# Fitting an antibody to a helical surface of N6-L-threonylcarbamoyladenine synthase

How can an antibody cover hydrophobic side chains and bare glycine backbone while accommodating the acidic groups beside them? That is the problem posed by a mostly helical site on N6-L-threonylcarbamoyladenine synthase from Rhodobacterales.

Target sequence: MSDRPAATRPLILAFDTSAAHCAAAVVSGGRILGQRDEAMARGQAERLIPLLEELLAETGHAWGDLDGLAVVTGPGNFTGLRLAVAAARGLSLGLGVPAVGVTVFEALADGSDGDLTVTLHDKRGTLRQRFRDGAPVAEPEAGPAEDAPASGERADLAVVARIALRRLDAAQPPSPLYLRPADATPSSETVPLLDEA

Starting antibody Fv: VH: QVQLVQSGAEVKKPGASVKVSCKASGYTFTSYYIHWVRQAPGQGLEWMGYIDPKKDKTNYHQNFKDRVTMTRDTSISTAYMELSRLRSDDTAVYYCARSTVLVIGSSAFDPWGQGTTVTVSS VL: DIVMSQSPSSLSASVGDRVTITCKSSQSLFFEAFYQNLLAWYQQKPGKSPKLLIYWASSRASGVPDRFSGSGSGTDFTLTISSLQPEDFATYYCQQYYSGSTFGQGTKLEIK

Predicted starting complex, target first:
């Protein structure tokens, strides 16, 4: 007769390279077990996976302990979004766990009551999305760079992990959020599939 | 501390089967894949396949797909490799090896078991 | 299978020497999603199991002395031992883990 361990809290690895940083958090049932936020202008591609491994080790966990992945899908820098989403999809495939994309808008609106417009400043203008009670009521939109009030700039990775946890059962592969035509260079560069032959 | 300890040497006749065990200790058994690699006398290393002990999923190299079965018993942290319809050229040392910290179907291996010598002779 | 070709098949050297061993793959081992080359190096002494030295082409495994280093990318990879010690005489293998696993045929390093 085999013993089955008691149910444990889901373990989520969240990460973000959408801005000039490489950030990650290991979250268990909504609590941060560890986190990193390393500012960097370049080198995110080389740094991301090693940083995730270091953080898992620091929290006493292995890749195989994860129940899911959470990745910030934007808005943000095109190259940073592409590398984070590619890593999330590659890890999801290799580990056999879902990967959930979470936008900065969703993270900033989570837990809000009533009507909220999340407004972000972009170097080319503003980016906005409207919410009611934490749920989107319109698509995100771009607008001109003018007197937009600041509402916040980066997703809190504990919040990102919490959102991802709620979506694990219905997860779809993450995709970058592109809001302007110049941002939307459709990537044919997805995570390379492992050669089965 | 992290160890893989394999069952002892075996002598078999052609046509028989052999089942080698690999007992893991010092880490969470279900968090890492177990791979099997063999080495014929005086020869290099030949990868045979892996098992994901958490999901009980396997992936076999094509050369062994028809003859190998990899299983595990999570209650005793033990993986098994069974090779059937043995031939004299299956004489080798058989190793189990743990995937590194990155649990994917393709990985480097650390640590390795001590090896199990299987001799197939007529 | 991805073919791995090691060179040389054997070499003789003295304690204190610097040696290099090369490994060439039949296709690129660069995995863009992780931004890493999926190549490892192992040391094996007679009667013993292999020991991991290098992973991701250039990352040293825990407990491996600094004199061991890995370099290269794509299809061409090198293991360097900067100053041989008596315990370094062994057989060395490269491994691709991009698609399944394939090992090089080995390089036997003997004392002169």

The structures are modeled, so every effect on binding is a prediction rather than a measurement. Numbering is sequential along each chain, and antibody residues are marked heavy or light. Each step is compared with the working design, the best variant up to that point, and its mutations carry forward only where stated.

## Step 1

Q: What happens with heavy S106F and light Q36L?

A: The pair ranks far lower. Heavy S106 has no consistent contact, and light Q36 only grazes target E46 and P50. The variant cannot be placed reliably, so contacts do not reveal which mutation is responsible.

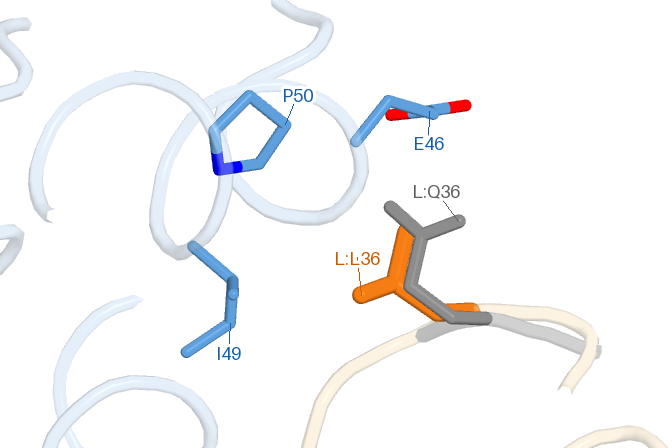
Light Q36L is shown with the old side chain gray, the new one orange, and target E46, I49 and P50 blue. Dashes in these pictures mark polar contacts in a single prediction; the text counts only contacts that most of the models share.

## Step 2

Q: How does heavy G105S fare?

A: It is expected to reduce affinity sharply. The glycine has no regular partner on the target, yet serine leaves the binding mode uncertain. CDR-H3 may need a backbone shape or tight clearance that favors glycine.

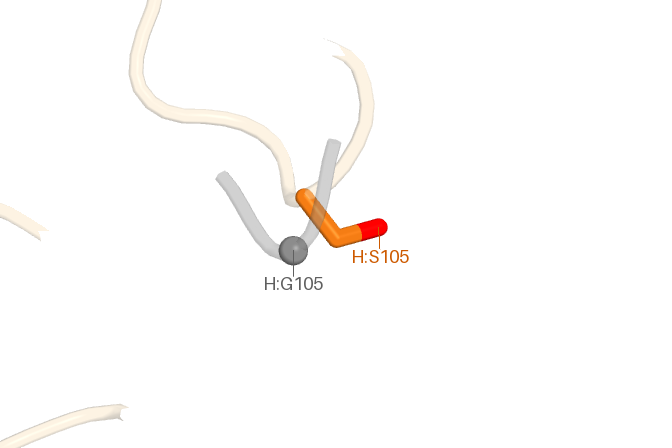
Heavy G105S has no target residue near enough to draw.

## Step 3

Q: What does light F31S do?

A: It is expected to hurt badly. The phenylalanine makes no lasting target contact, but without it no dependable complex emerges. Its ring perhaps supports the shape of CDR-L1.

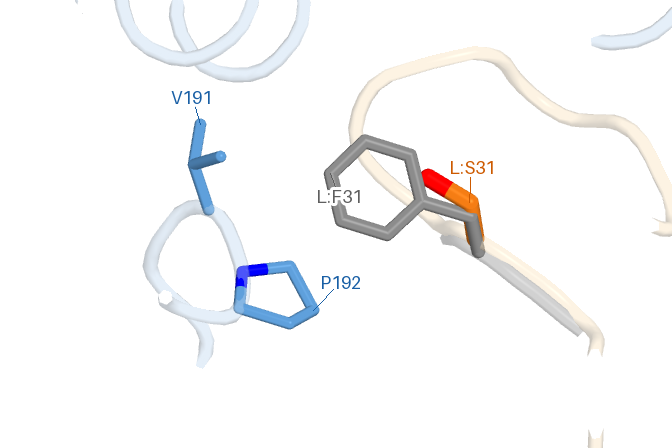
Light F31S is overlaid on the earlier pose, near target V191 and P192.

## Step 4

Q: Where do heavy V101A and heavy S106D leave the design?

A: It ranks much lower. Heavy V101 rests against target E53, and its backbone hydrogen-bonds to target W63. The variant's placement is unresolved. Lost packing or an added negative charge near an acidic surface could each contribute.

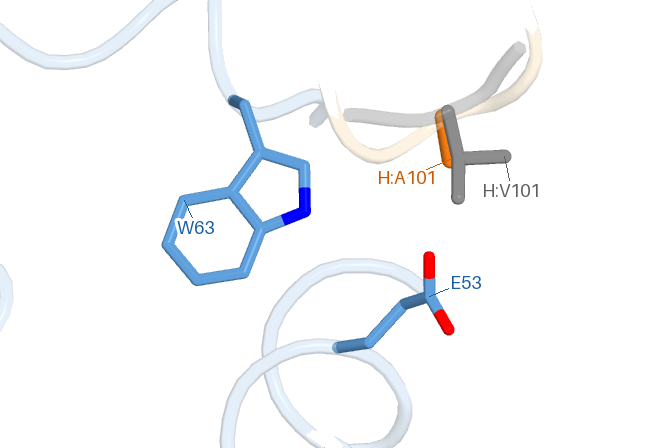
Heavy V101A appears with target E53 and W63.

## Step 5

Q: What follows from heavy I104M with light F31Y?

A: The pair is expected to enhance affinity, and both mutations are kept. In CDR-H3, isoleucine against target G94 gives way to methionine against target L95, while the new tyrosine brushes target G90. A flexible side chain may suit this helix end, and tyrosine preserves the ring lost in step 3, but neither effect is isolated.

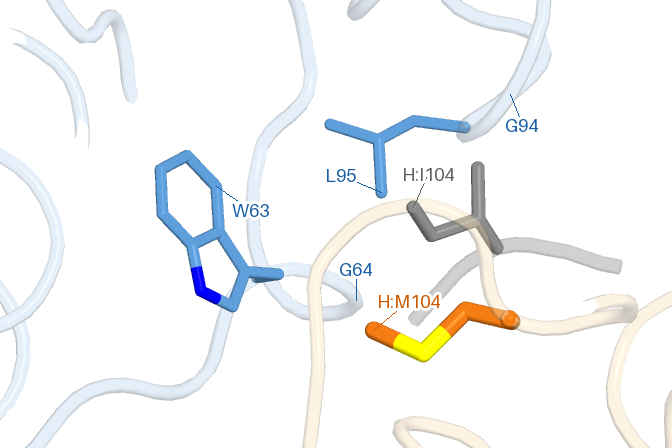
Heavy I104M appears with target W63, G64, G94 and L95.

## Step 6

Q: How do heavy K54T and light Y31T perform?

A: They rank far lower. Heavy K54 donates a hydrogen bond to the backbone of target G64, and light Y31 lightly meets target G90. The new contacts are uncertain. Threonine is probably too short to replace that lysine, and losing the ring echoes step 3.

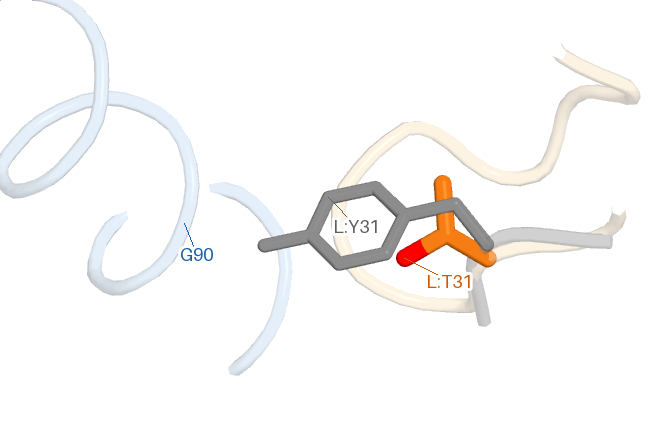
Light Y31T is overlaid on the earlier pose, near target G90.

## Step 7

Q: What is the effect of heavy L102Q with heavy M104F?

A: They are expected to reduce affinity greatly. Heavy L102 lies against target I49, W63 and L91, and heavy M104 against target L95. The variant has no trustworthy orientation. A polar amide may suit that hydrophobic patch poorly, or the rigid ring may crowd it.

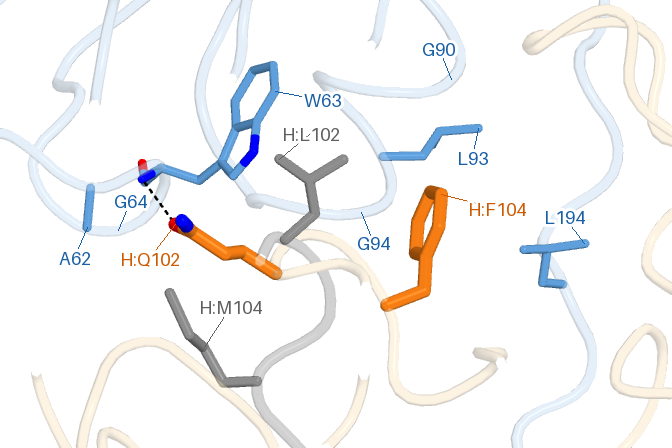
Heavy L102Q and M104F appear with target residues including W63, G90, L93 and G94.

## Step 8

Q: What happens with heavy K55R and light Q36L?

A: The pair ranks higher and joins the working design. Where lysine only skims target L95 and G96, arginine hydrogen-bonds to the backbone of target L95. Leucine trades glutamine's faint contacts for hydrophobic packing with target I49. Either could supply the gain. The result also casts suspicion on heavy S106F in step 1, although the background differs.

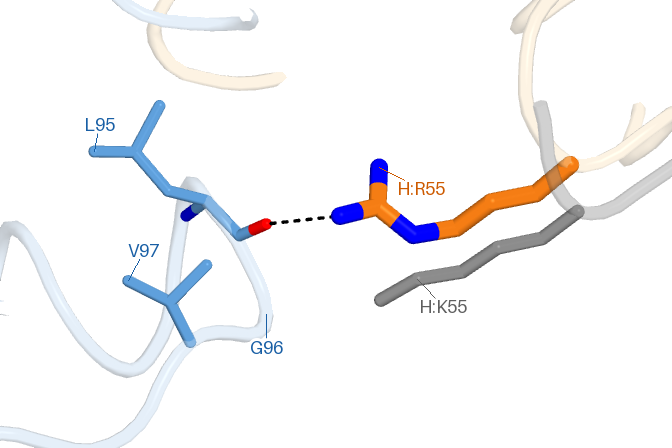
Heavy K55R appears with target L95, G96 and V97.

## Step 9

Q: How do heavy L102W and light Y35N fare?

A: They are expected to hurt. Tryptophan keeps leucine's contact with target W63, whereas asparagine retains target A45 but loses the tyrosine's contact with target E46. Reduced coverage of that helix is a plausible cause, though the bulkier tryptophan may share the blame.

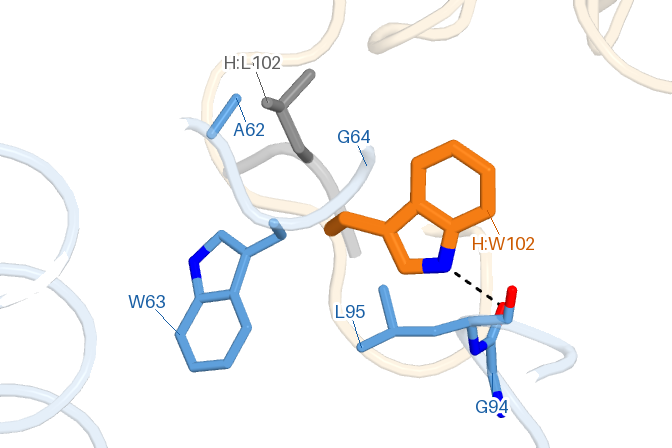
Heavy L102W appears with target A62, W63, G64, G94 and L95.

## Step 10

Q: What does heavy R55I do?

A: It ranks much lower. The hydrogen bond to the backbone of target L95 disappears, isoleucine finds no stable contact, and the antibody shifts. This CDR-H2 position appears to need a long hydrogen-bond donor.

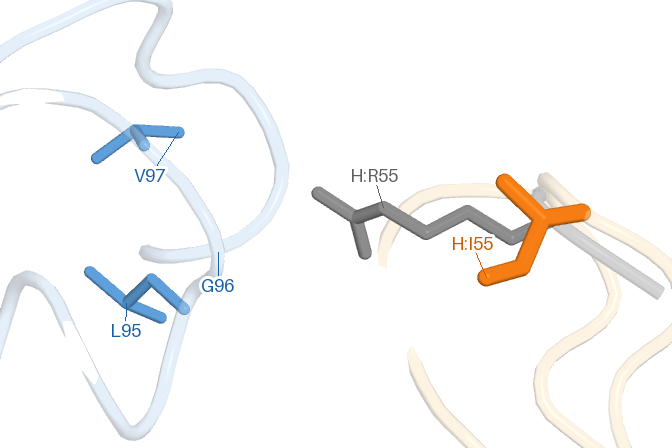
Heavy R55I appears with target L95, G96 and V97.

## Step 11

Q: What follows from light S59Y?

A: It is expected to help and is carried forward. Serine makes no persistent contact from this CDR-L2 position, but tyrosine reaches target P50. Aromatic faces pair well with proline rings, which likely explains the gain from this single mutation.

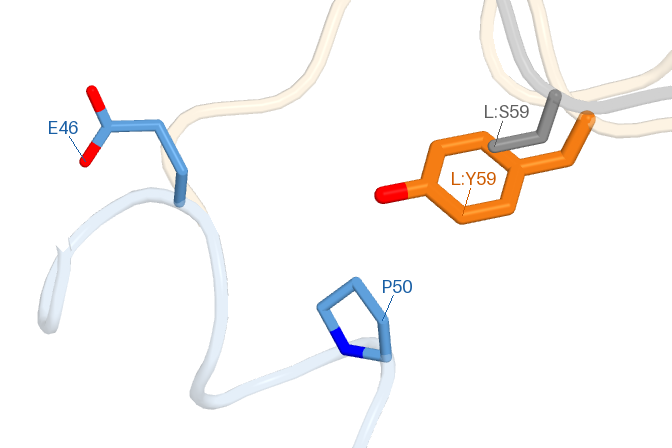
Light S59Y appears with target E46 and P50.

## Step 12

Q: Where do heavy M104L and light L36N leave the design?

A: It ranks far lower. Heavy L104 loses methionine's contacts with target L93 and G94. Light N36 merely grazes target I49 and P50, where leucine sits firmly against the former. Light Y59 gains a hydrogen bond to the backbone of target E46, apparently too little to offset the lost packing.

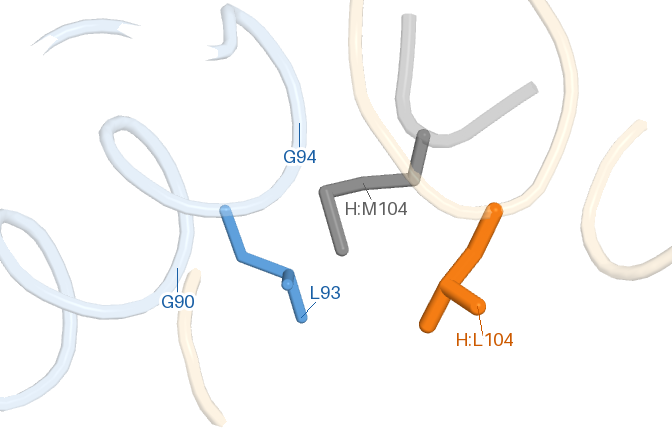
Heavy M104L appears with target G90, L93 and G94.

## Step 13

Q: What is the effect of light F34W with light Y55K?

A: The pair is expected to reduce affinity substantially. Tryptophan meets target I49, G90 and L91, just as phenylalanine does. Lysine turns a marginal contact with target E53 into a salt bridge, and light L36 gains contact with target P50. These contacts do not explain the loss.

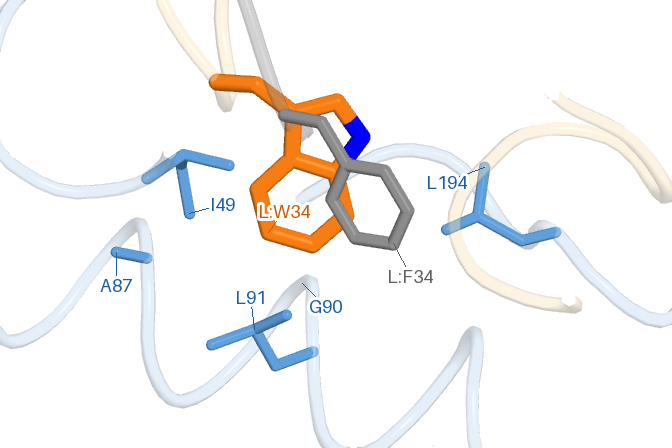
Light F34W appears with target I49, A87, G90, L91 and L194.

## Step 14

Q: How do heavy V101P and heavy M104G perform?

A: The ranking is about unchanged, and neither is kept. Proline replaces valine's now faint contact with target W63 by settling against target G64, while glycine gives up target L93 and G94. A gain may cancel a loss, or methionine may matter less than its contacts suggest.

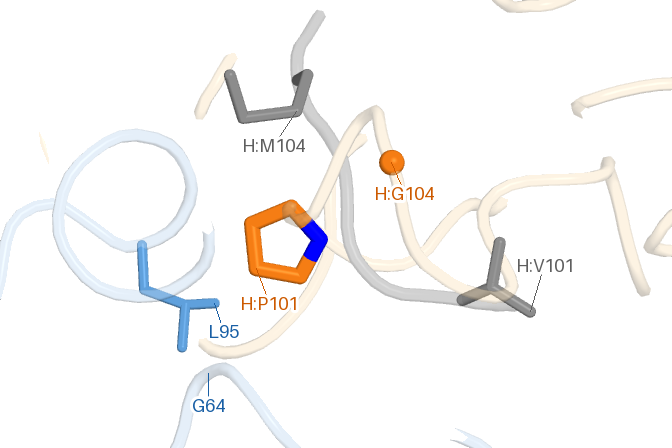
Heavy V101P and M104G appear near target G64 and L95, with the old binder overlaid on the new pose.

## Step 15

Q: What does light Y55R do?

A: It ranks about level, so tyrosine stays. At this framework position, arginine forms a salt bridge with target E53, which tyrosine scarcely reaches. The cost of stripping water from the charges may cancel their attraction. The result hints that light F34W drives the loss in step 13, though lysine and arginine need not behave alike.

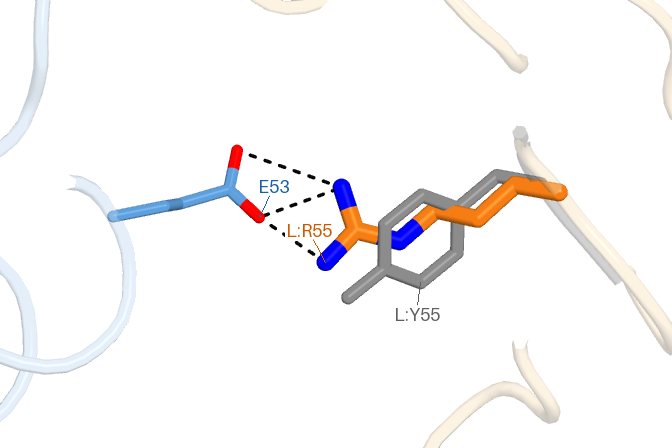
Light Y55R appears with target E53.

## Step 16

Q: How does light L36F fare?

A: It is expected to hurt severely. Leucine fits against target I49, while the phenylalanine variant has no well-defined placement. Alongside the faint contacts of glutamine and asparagine, this suggests a hydrophobic space of limited size.

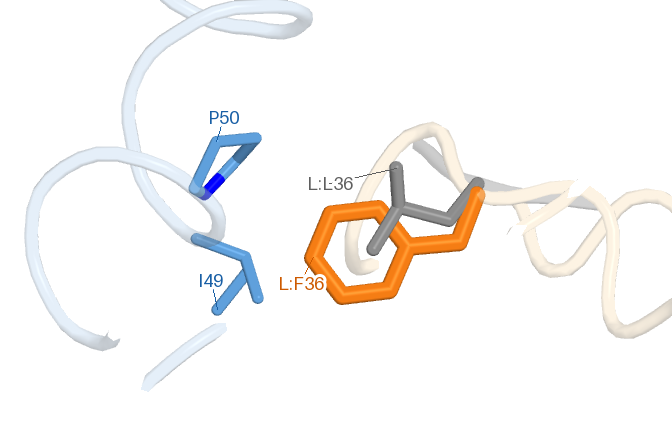
Light L36F is overlaid on the earlier pose, near target I49 and P50.

## Step 17

Q: What happens with light A33S and light Y59W?

A: The pair ranks far lower. Light A33 sits just within reach of target A86, A87, G90 and L194, and light Y59 lies against target P50. The variant's contacts cannot be assigned reliably. Either the added hydroxyl or the larger ring might disturb the fit.

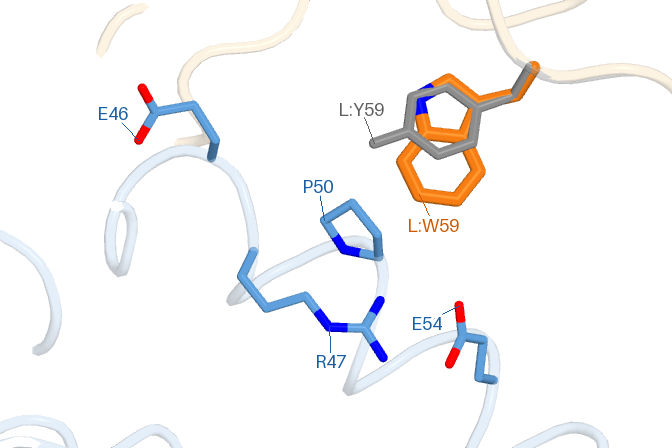
Light Y59W is overlaid on the earlier pose, near target E46, R47, P50 and E54.

## What this target wants

The best design is the one from step 11, which ranks far higher than the start. It carries heavy K55R and I104M with light F31Y, Q36L and S59Y.

Its sequence: VH: QVQLVQSGAEVKKPGASVKVSCKASGYTFTSYYIHWVRQAPGQGLEWMGYIDPKRDKTNYHQNFKDRVTMTRDTSISTAYMELSRLRSDDTAVYYCARSTVLVMGSSAFDPWGQGTTVTVSS VL: DIVMSQSPSSLSASVGDRVTITCKSSQSLFYEAFYLNLLAWYQQKPGKSPKLLIYWASYRASGVPDRFSGSGSGTDFTLTISSLQPEDFATYYCQQYYSGSTFGQGTKLEIK

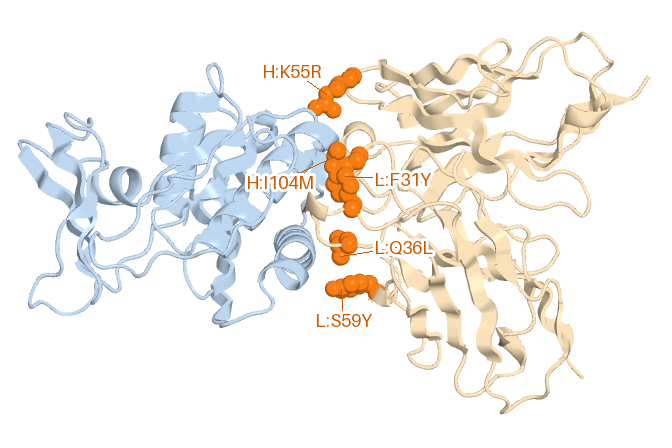
The whole complex shows the target in pale blue and the binder in pale orange, with side chains that differ from the start as orange spheres.

The predictions favor closely fitted hydrophobic and aromatic side chains over the helices. Light F34, L36 and W56 gather around target I49, light Y35 covers target A45 and E46, and light Y59 covers target P50. Heavy L102 meets target W63, and heavy Y32 meets target A62. Heavy M104 reaches target L93 and G94, although its own importance is unsettled.

They also favor hydrogen-bond donors around this patch: long ones at heavy K54 and R55 for the backbone of target G64 and L95. Heavy S31, never varied, bonds to target D65. Glycine at heavy 105 and a ring at light 31 are preferred despite little direct contact.

The predictions disfavor a bulky ring at light 36 and a branched hydrophobe at heavy 55. Less certainly, because the mutations come in pairs, they argue against tryptophan at light 34 or 59, polar replacements for the packing residues, and large or acidic side chains at heavy 106. A salt bridge to target E53 brings no predicted benefit by itself.